# Nanobody mutations against a bacterial ArsR family transcriptional regulator

Target, an ArsR family transcriptional regulator: MMSHEGELYRQHVRLSLLRCLVKAADYSLNDSILCDMLRAVRFSVTRDQVRGELYWLAEQGLLRIETYDTITVAVLTERGQDVAIGTASHPGIKRPSAR

Starting nanobody, numbered sequentially along the chain: QVQLVESGGGLVQAGGSLRLSCAASGRTDGIYLMAWFRQAPGKEREFVAAVDWLGFTDYADSVKGRFTISRDNAKNTVFLQMNSLKPEDTAVYYCAAAAGFPFYLDEDYFDYWGQGTQVTVSS

All structures and effects on binding are computed predictions, not measurements.

## Round 1: F56E/F103Y

This pair is predicted to be strongly deleterious, so the starting design remains the reference. There, the binder's Phe56 in CDR2 lies against target Arg19, Val22, Lys23 and Ile85, while Phe103 in CDR3 meets target Glu5, Leu8 and Tyr9. The variant cannot be placed reliably, so its contacts are unknown. Glutamate might seem suited to the nearby positive charges, but it probably cannot replace a ring that covers nonpolar surface. The effects of the two mutations are not separated.

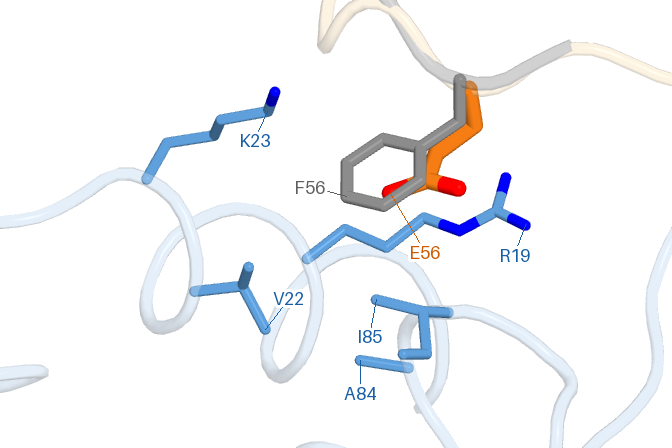
F56E laid onto the earlier pose near target Arg19, Val22, Lys23 and Ile85, with the old side chain gray, the new one orange and target residues blue. Only one of the repeated predictions is pictured each time, with dashes for its possible hydrogen bonds; the text counts only contacts that most of the models share.

## Round 2: G30E/Y32R

The variant underperforms in silico and is dropped. In CDR1, Gly30 only grazes target Ala40, Val41 and Arg42, whereas Glu30 rests against Arg42. The binder's Tyr32 covers target Val41 and Phe43; arginine keeps Phe43 and hydrogen-bonds to the Arg42 backbone, but gives up Val41. Binder Arg27 also ends up near target Arg42. Lost nonpolar packing and charge repulsion may outweigh the added contacts.

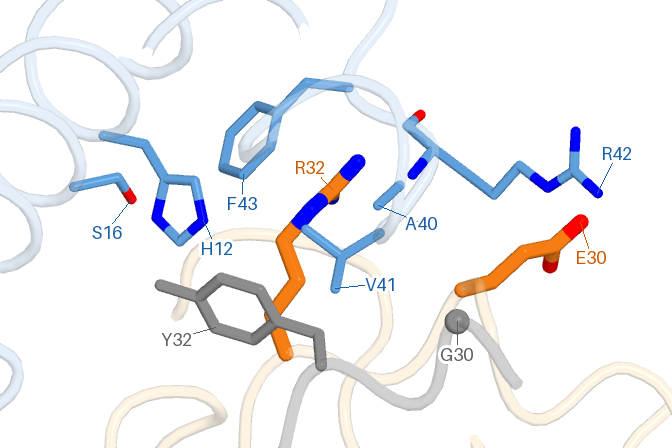
G30E/Y32R with target Ala40, Val41, Arg42 and Phe43.

## Round 3: Y32F/F101P

Together these mutations are expected to help, and both enter the reference. Without the hydroxyl, binder Phe32 still covers target Val41 and Phe43 and also reaches His12. In CDR3, Pro101 keeps the old ring's contacts with target His12 and Phe43, though not Pro96. The backbones of binder Pro102 and Phe103 gain hydrogen bonds to target His12 and Lys94, respectively. Proline may hold the loop in a useful shape, but either mutation could account for the gain.

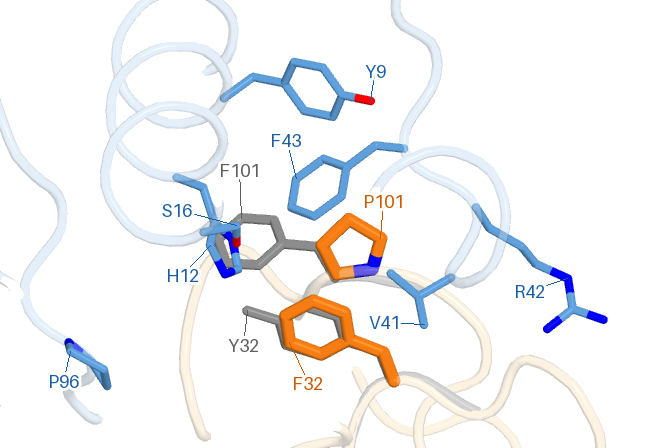
Y32F/F101P with target His12, Val41, Phe43 and Pro96.

## Round 4: L54I/Y104P

This combination underperforms by a wide margin in silico, and the reference stands. In CDR2, Ile54 touches target Arg19 and Cys20 just as leucine does. In CDR3, Tyr104 hydrogen-bonds to target His4 and lies against Leu8, Ala98 and Arg99; proline retains only Leu8. Binder Phe32 and Pro101 also lose target His12. Removing the long aromatic side chain looks the likelier cause, although a cost from isoleucine's branching cannot be excluded.

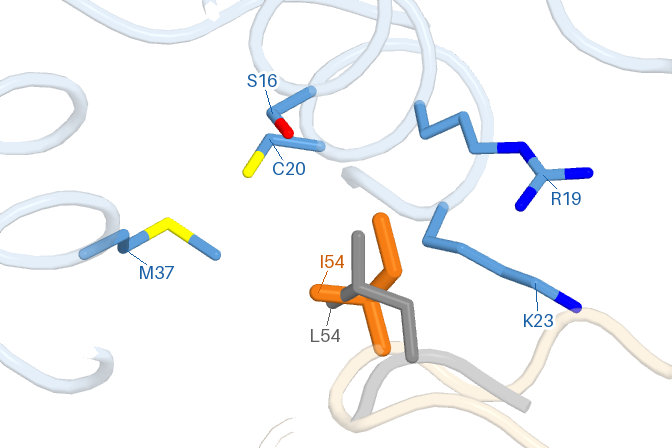
L54I with target Ser16, Arg19, Cys20, Lys23 and Met37.

## Round 5: W53Y/F103W

These aromatic swaps are expected to hurt considerably, and neither is kept. Position 53 in CDR2 meets target Val41 with either ring. Binder Trp103 keeps target Leu8 and Tyr9 but lacks phenylalanine's contact with Glu5 and its backbone hydrogen bond to Lys94. Nearby, binder Leu105 loses target Pro96 and its backbone pairing with Ser97. The bulkier indole may push CDR3 out of register with the target's C-terminal loop.

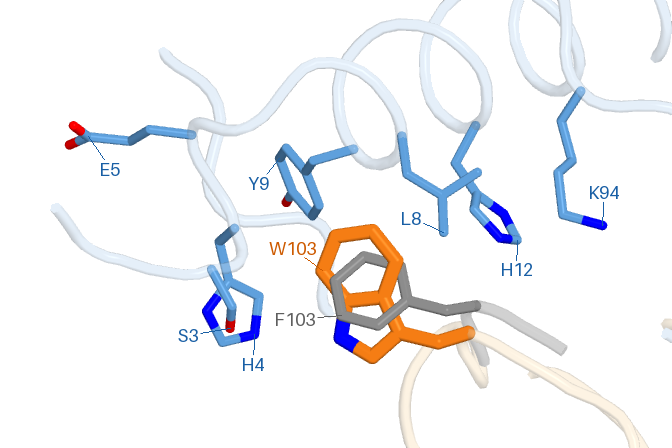
F103W with target Glu5, Leu8, Tyr9, His12 and Lys94.

## Round 6: Y104L/L105F

The pair is predicted to be strongly deleterious and is set aside. Binder Leu104 finds no lasting contact, whereas tyrosine reaches target His4, Leu8, Ala98 and Arg99. Binder Phe105 stays on target Pro96 and Ser97, but without leucine's backbone hydrogen bond to Ser97. Binder Asp106 also loses packing against target Ala98 and Arg99, suggesting that this whole stretch of CDR3 loosens.

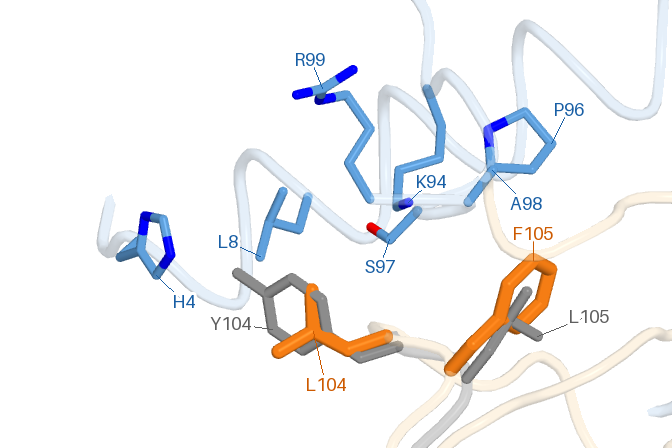
Y104L/L105F with target His4, Leu8 and Pro96 through Arg99.

## Round 7: F56W/D106I

In silico, this variant falls far below the reference, which is retained. Binder Trp56 covers the same target residues as phenylalanine and adds a hydrogen bond to the backbone of target Arg19, yet that arginine loses its salt bridge with binder Asp52. In CDR3, Asp106 makes a salt bridge with target Arg99 and a hydrogen bond to its backbone, while isoleucine scarcely reaches it. Losing these charge pairs plausibly explains the result, though the share of each mutation is unknown.

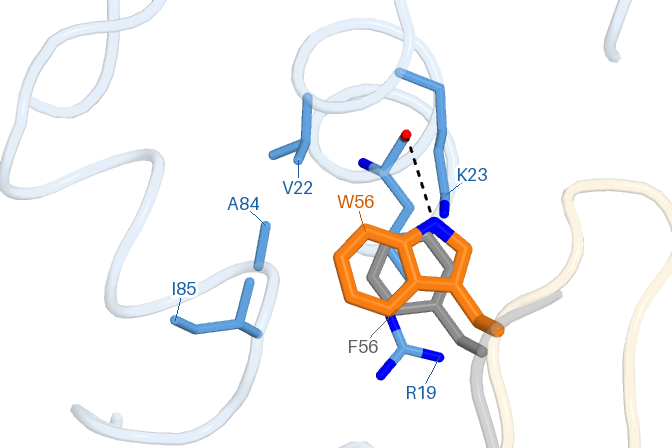
F56W with target Arg19, Val22, Lys23, Ala84 and Ile85.

## Round 8: L105F

Alone, L105F is expected to hurt this reference and is not adopted here. Like leucine, binder Phe105 sits against target Pro96 and Ser97 and pairs with the Ser97 backbone. The losses lie elsewhere: binder Phe32, Pro101 and Pro102 all let go of target His12. The loop as it stands may accommodate the larger ring only by shifting away from that histidine.

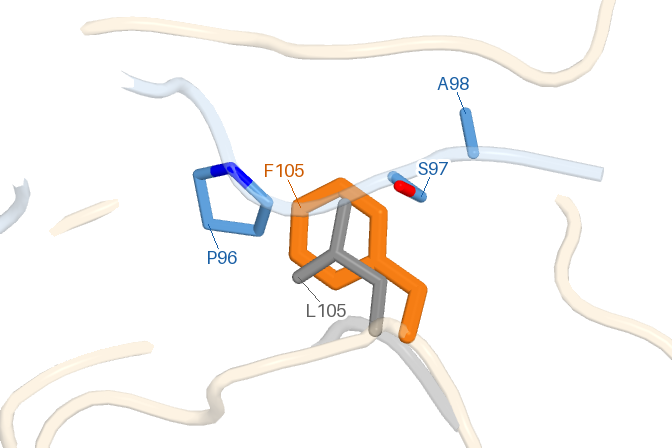
L105F with target Pro96, Ser97 and Ala98.

## Round 9: D29G

This mutation is predicted to be neutral, and the reference keeps Asp29. With either aspartate or glycine, this CDR1 position only brushes target Arg42. The acidic side chain apparently contributes little, despite the positive charge nearby.

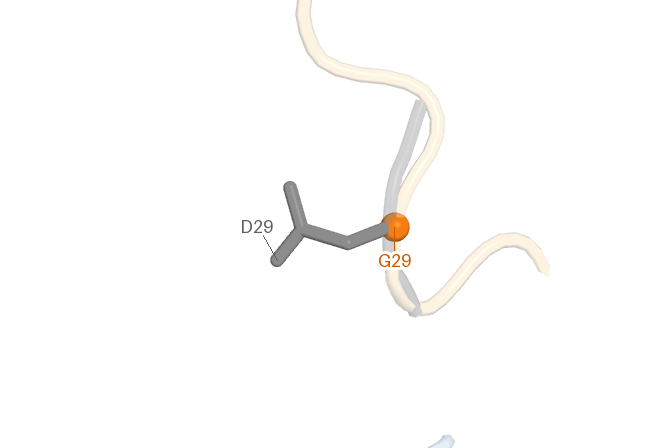
D29G, with no target residue close enough to be drawn.

## Round 10: F56L

F56L underperforms severely in silico and is discarded. The variant has no reliable pose to compare with that of binder Phe56 on target Arg19, Val22, Lys23 and Ile85. Because this mutation stands alone, it suggests that hydrophobic character is not enough here. A broad, flat ring probably spans the valine, the isoleucine and the aliphatic stems of the basic residues better than leucine can.

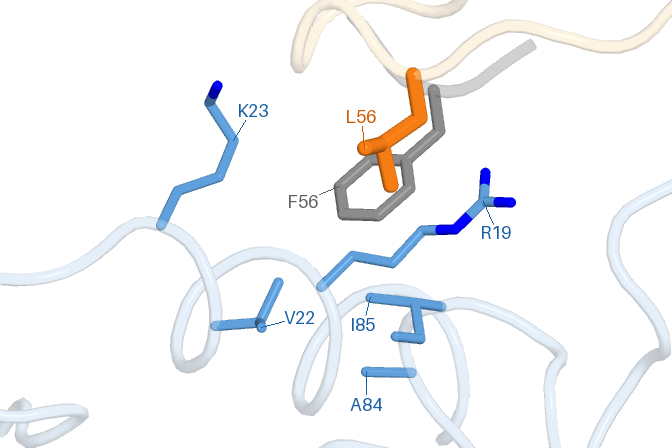
F56L with target Arg19, Val22, Lys23, Ala84 and Ile85.

## Round 11: F56L/L105F

Combined, the two are expected to hurt greatly, leaving the reference unchanged. This time a pose is available: binder Leu56 keeps target Arg19 and Lys23 but misses Val22 and Ile85, consistent with leucine being too small for the patch. Binder Phe105 loses target Pro96 and the backbone hydrogen bond to Ser97, which it now only skims. Both CDR2 and CDR3 appear less well seated.

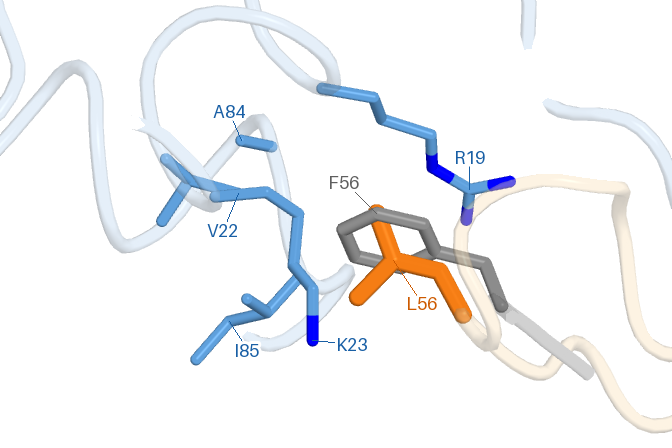
F56L in the double mutant, with target Arg19, Val22, Lys23 and Ile85.

## Round 12: P102L/L105I

This CDR3 pair outperforms the reference in silico and replaces it. Binder Pro102 offers a backbone hydrogen bond to target His12, whereas Leu102 lies against target Pro96. Binder Ile105 preserves leucine's packing and backbone pairing at target Pro96 and Ser97.

The surroundings rearrange. Target His12 trades binder Phe32 and Pro101 for Phe103, while binder Trp53 gains target Phe43 and binder Pro101 gains target Arg42. Releasing the proline's backbone restraint may let the loop resettle with more nonpolar contact, though this round alone cannot apportion the benefit.

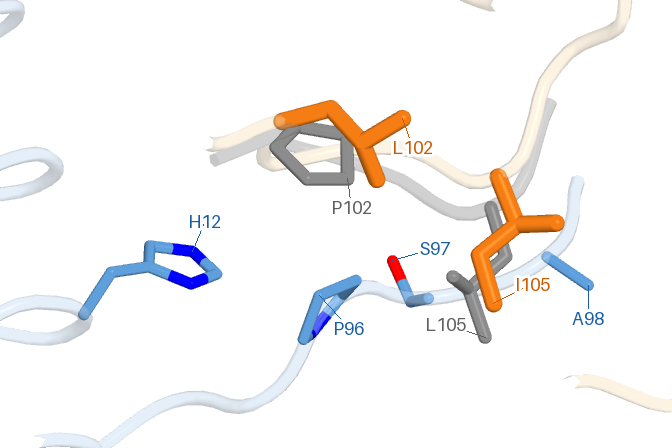
P102L/L105I with target His12, Pro96, Ser97 and Ala98.

## Round 13: G30R

A strongly deleterious effect is predicted, so the binder keeps Gly30. In the current reference, its backbone hydrogen-bonds to target Arg42. Arginine loses that bond and, while touching target Ala40, brings a positive charge close to Arg42. Binder Ala99 also loses its backbone hydrogen bond to that residue, and binder Leu102 leaves target Pro96. Repulsion and added bulk probably disturb CDR1 and CDR3 together.

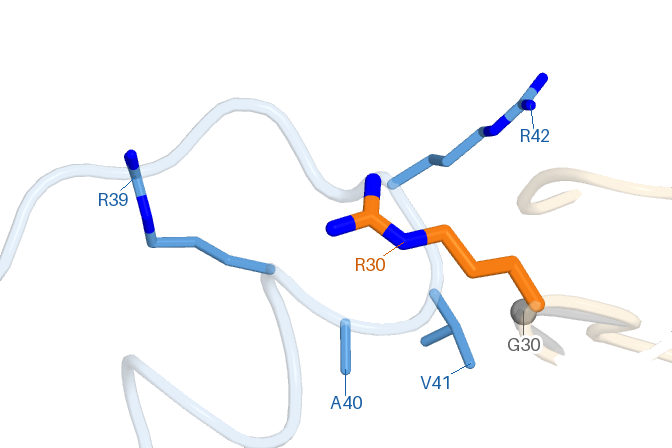
G30R with target Arg39, Ala40, Val41 and Arg42.

## Round 14: Y104F/I105R

These mutations are expected to hurt substantially and are not carried forward. Binder Tyr104 rests on target Arg99, but phenylalanine meets His12 instead. Binder Arg105 touches target Ser97 and Arg99, giving up isoleucine's contact with Pro96 and its backbone hydrogen bond to Ser97. A positive side chain seems poorly suited to a site beside a proline and another arginine, although the missing tyrosine hydroxyl may also matter.

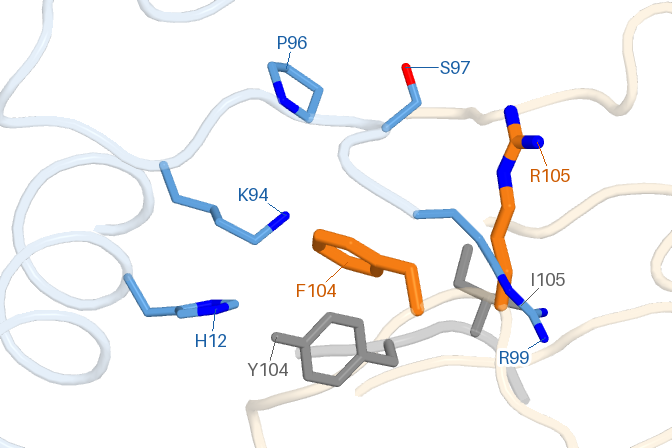
Y104F/I105R, with the old binder laid onto the new pose near target His12, Pro96, Ser97 and Arg99.

## Round 15: I105F

I105F is predicted to be beneficial and joins the reference. Binder Phe105 keeps isoleucine's contacts with target Pro96 and Ser97, including the backbone hydrogen bond, and extends to Ala98. Binder Asp58 gains a salt bridge with target Arg95.

Phenylalanine at this position underperforms in round 8, where it replaces leucine in a loop containing Pro102. That variant differs from this one only at binder position 102, so Leu102 appears to give the ring a better setting, perhaps by letting the loop adjust around it.

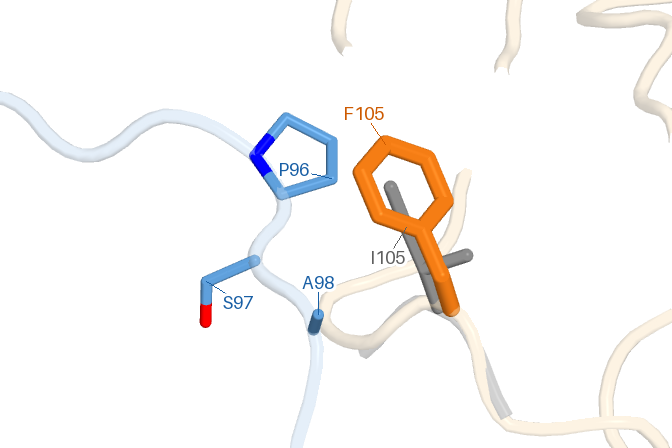
I105F with target Pro96, Ser97 and Ala98.

## Round 16: F32W/F103Y

The variant underperforms in silico, and neither mutation is retained. Binder Trp32 keeps target Val41 and Phe43 and adds Pro96. Binder Tyr103 matches phenylalanine, lying against target Leu8, Tyr9 and His12 and pairing with the Ser97 backbone. The contacts do not explain the decline.

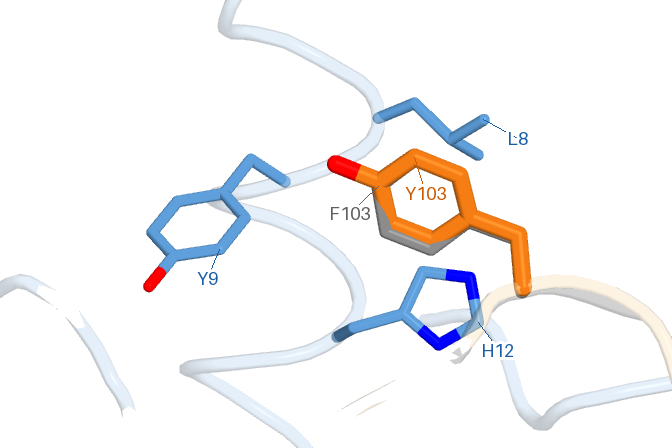
F103Y with target Leu8, Tyr9 and His12.

## Final design: Y32F/F101P/P102L/L105F

The best design is the reference from round 15: QVQLVESGGGLVQAGGSLRLSCAASGRTDGIFLMAWFRQAPGKEREFVAAVDWLGFTDYADSVKGRFTISRDNAKNTVFLQMNSLKPEDTAVYYCAAAAGPLFYFDEDYFDYWGQGTQVTVSS

It far outperforms the starting nanobody in silico, and its interface is predicted with confidence.

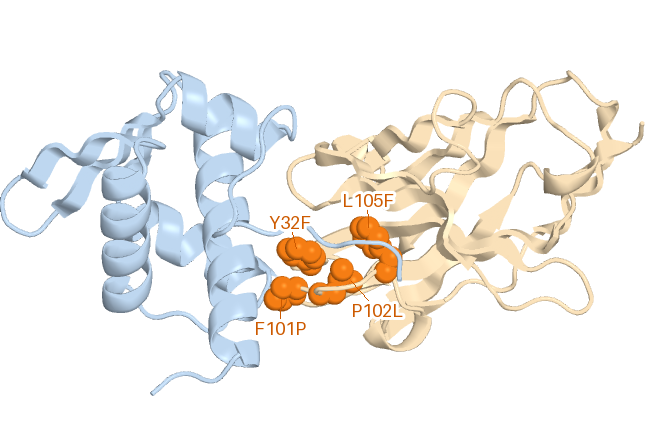
The final complex, with the target pale blue, the binder pale orange and the side chains that differ from the start as orange spheres.

## What the predictions favor

On the target's helices, the predictions favor nonpolar side chains of closely matched size. Binder Phe56, spanning target Arg19, Val22, Lys23 and Ile85, is the best-supported case. Binder Phe32 covers target Val41 and the adjoining loop's Phe43, and binder Phe103 covers target Leu8, Tyr9 and His12. Binder Trp53 and Leu54 add packing, while Asp52 and Asp58 pair with target Arg19 and Arg95, respectively, although neither aspartate is tested by mutation.

Along the target's C-terminal loop, the favored CDR3 combines Pro101, Leu102, Tyr104 and Phe105. It places hydrophobic side chains on target Pro96 and tyrosine on target Arg99, and pairs the backbones of binder residues 103 and 105 with target Ser97. Near target Arg42, the predictions favor keeping binder Gly30, whose backbone joins that of binder Ala99 in hydrogen-bonding to the arginine.

In the binder, single mutations argue against leucine at 56, arginine at 30, and Phe105 while Pro102 remains. Paired mutations argue more tentatively against charge at 32, 56 or 105, larger rings at 32, 56 or 103, and replacing Tyr104 or Asp106. An added contact is no guarantee of better predicted binding, and each CDR3 side chain is best judged together with its neighbours.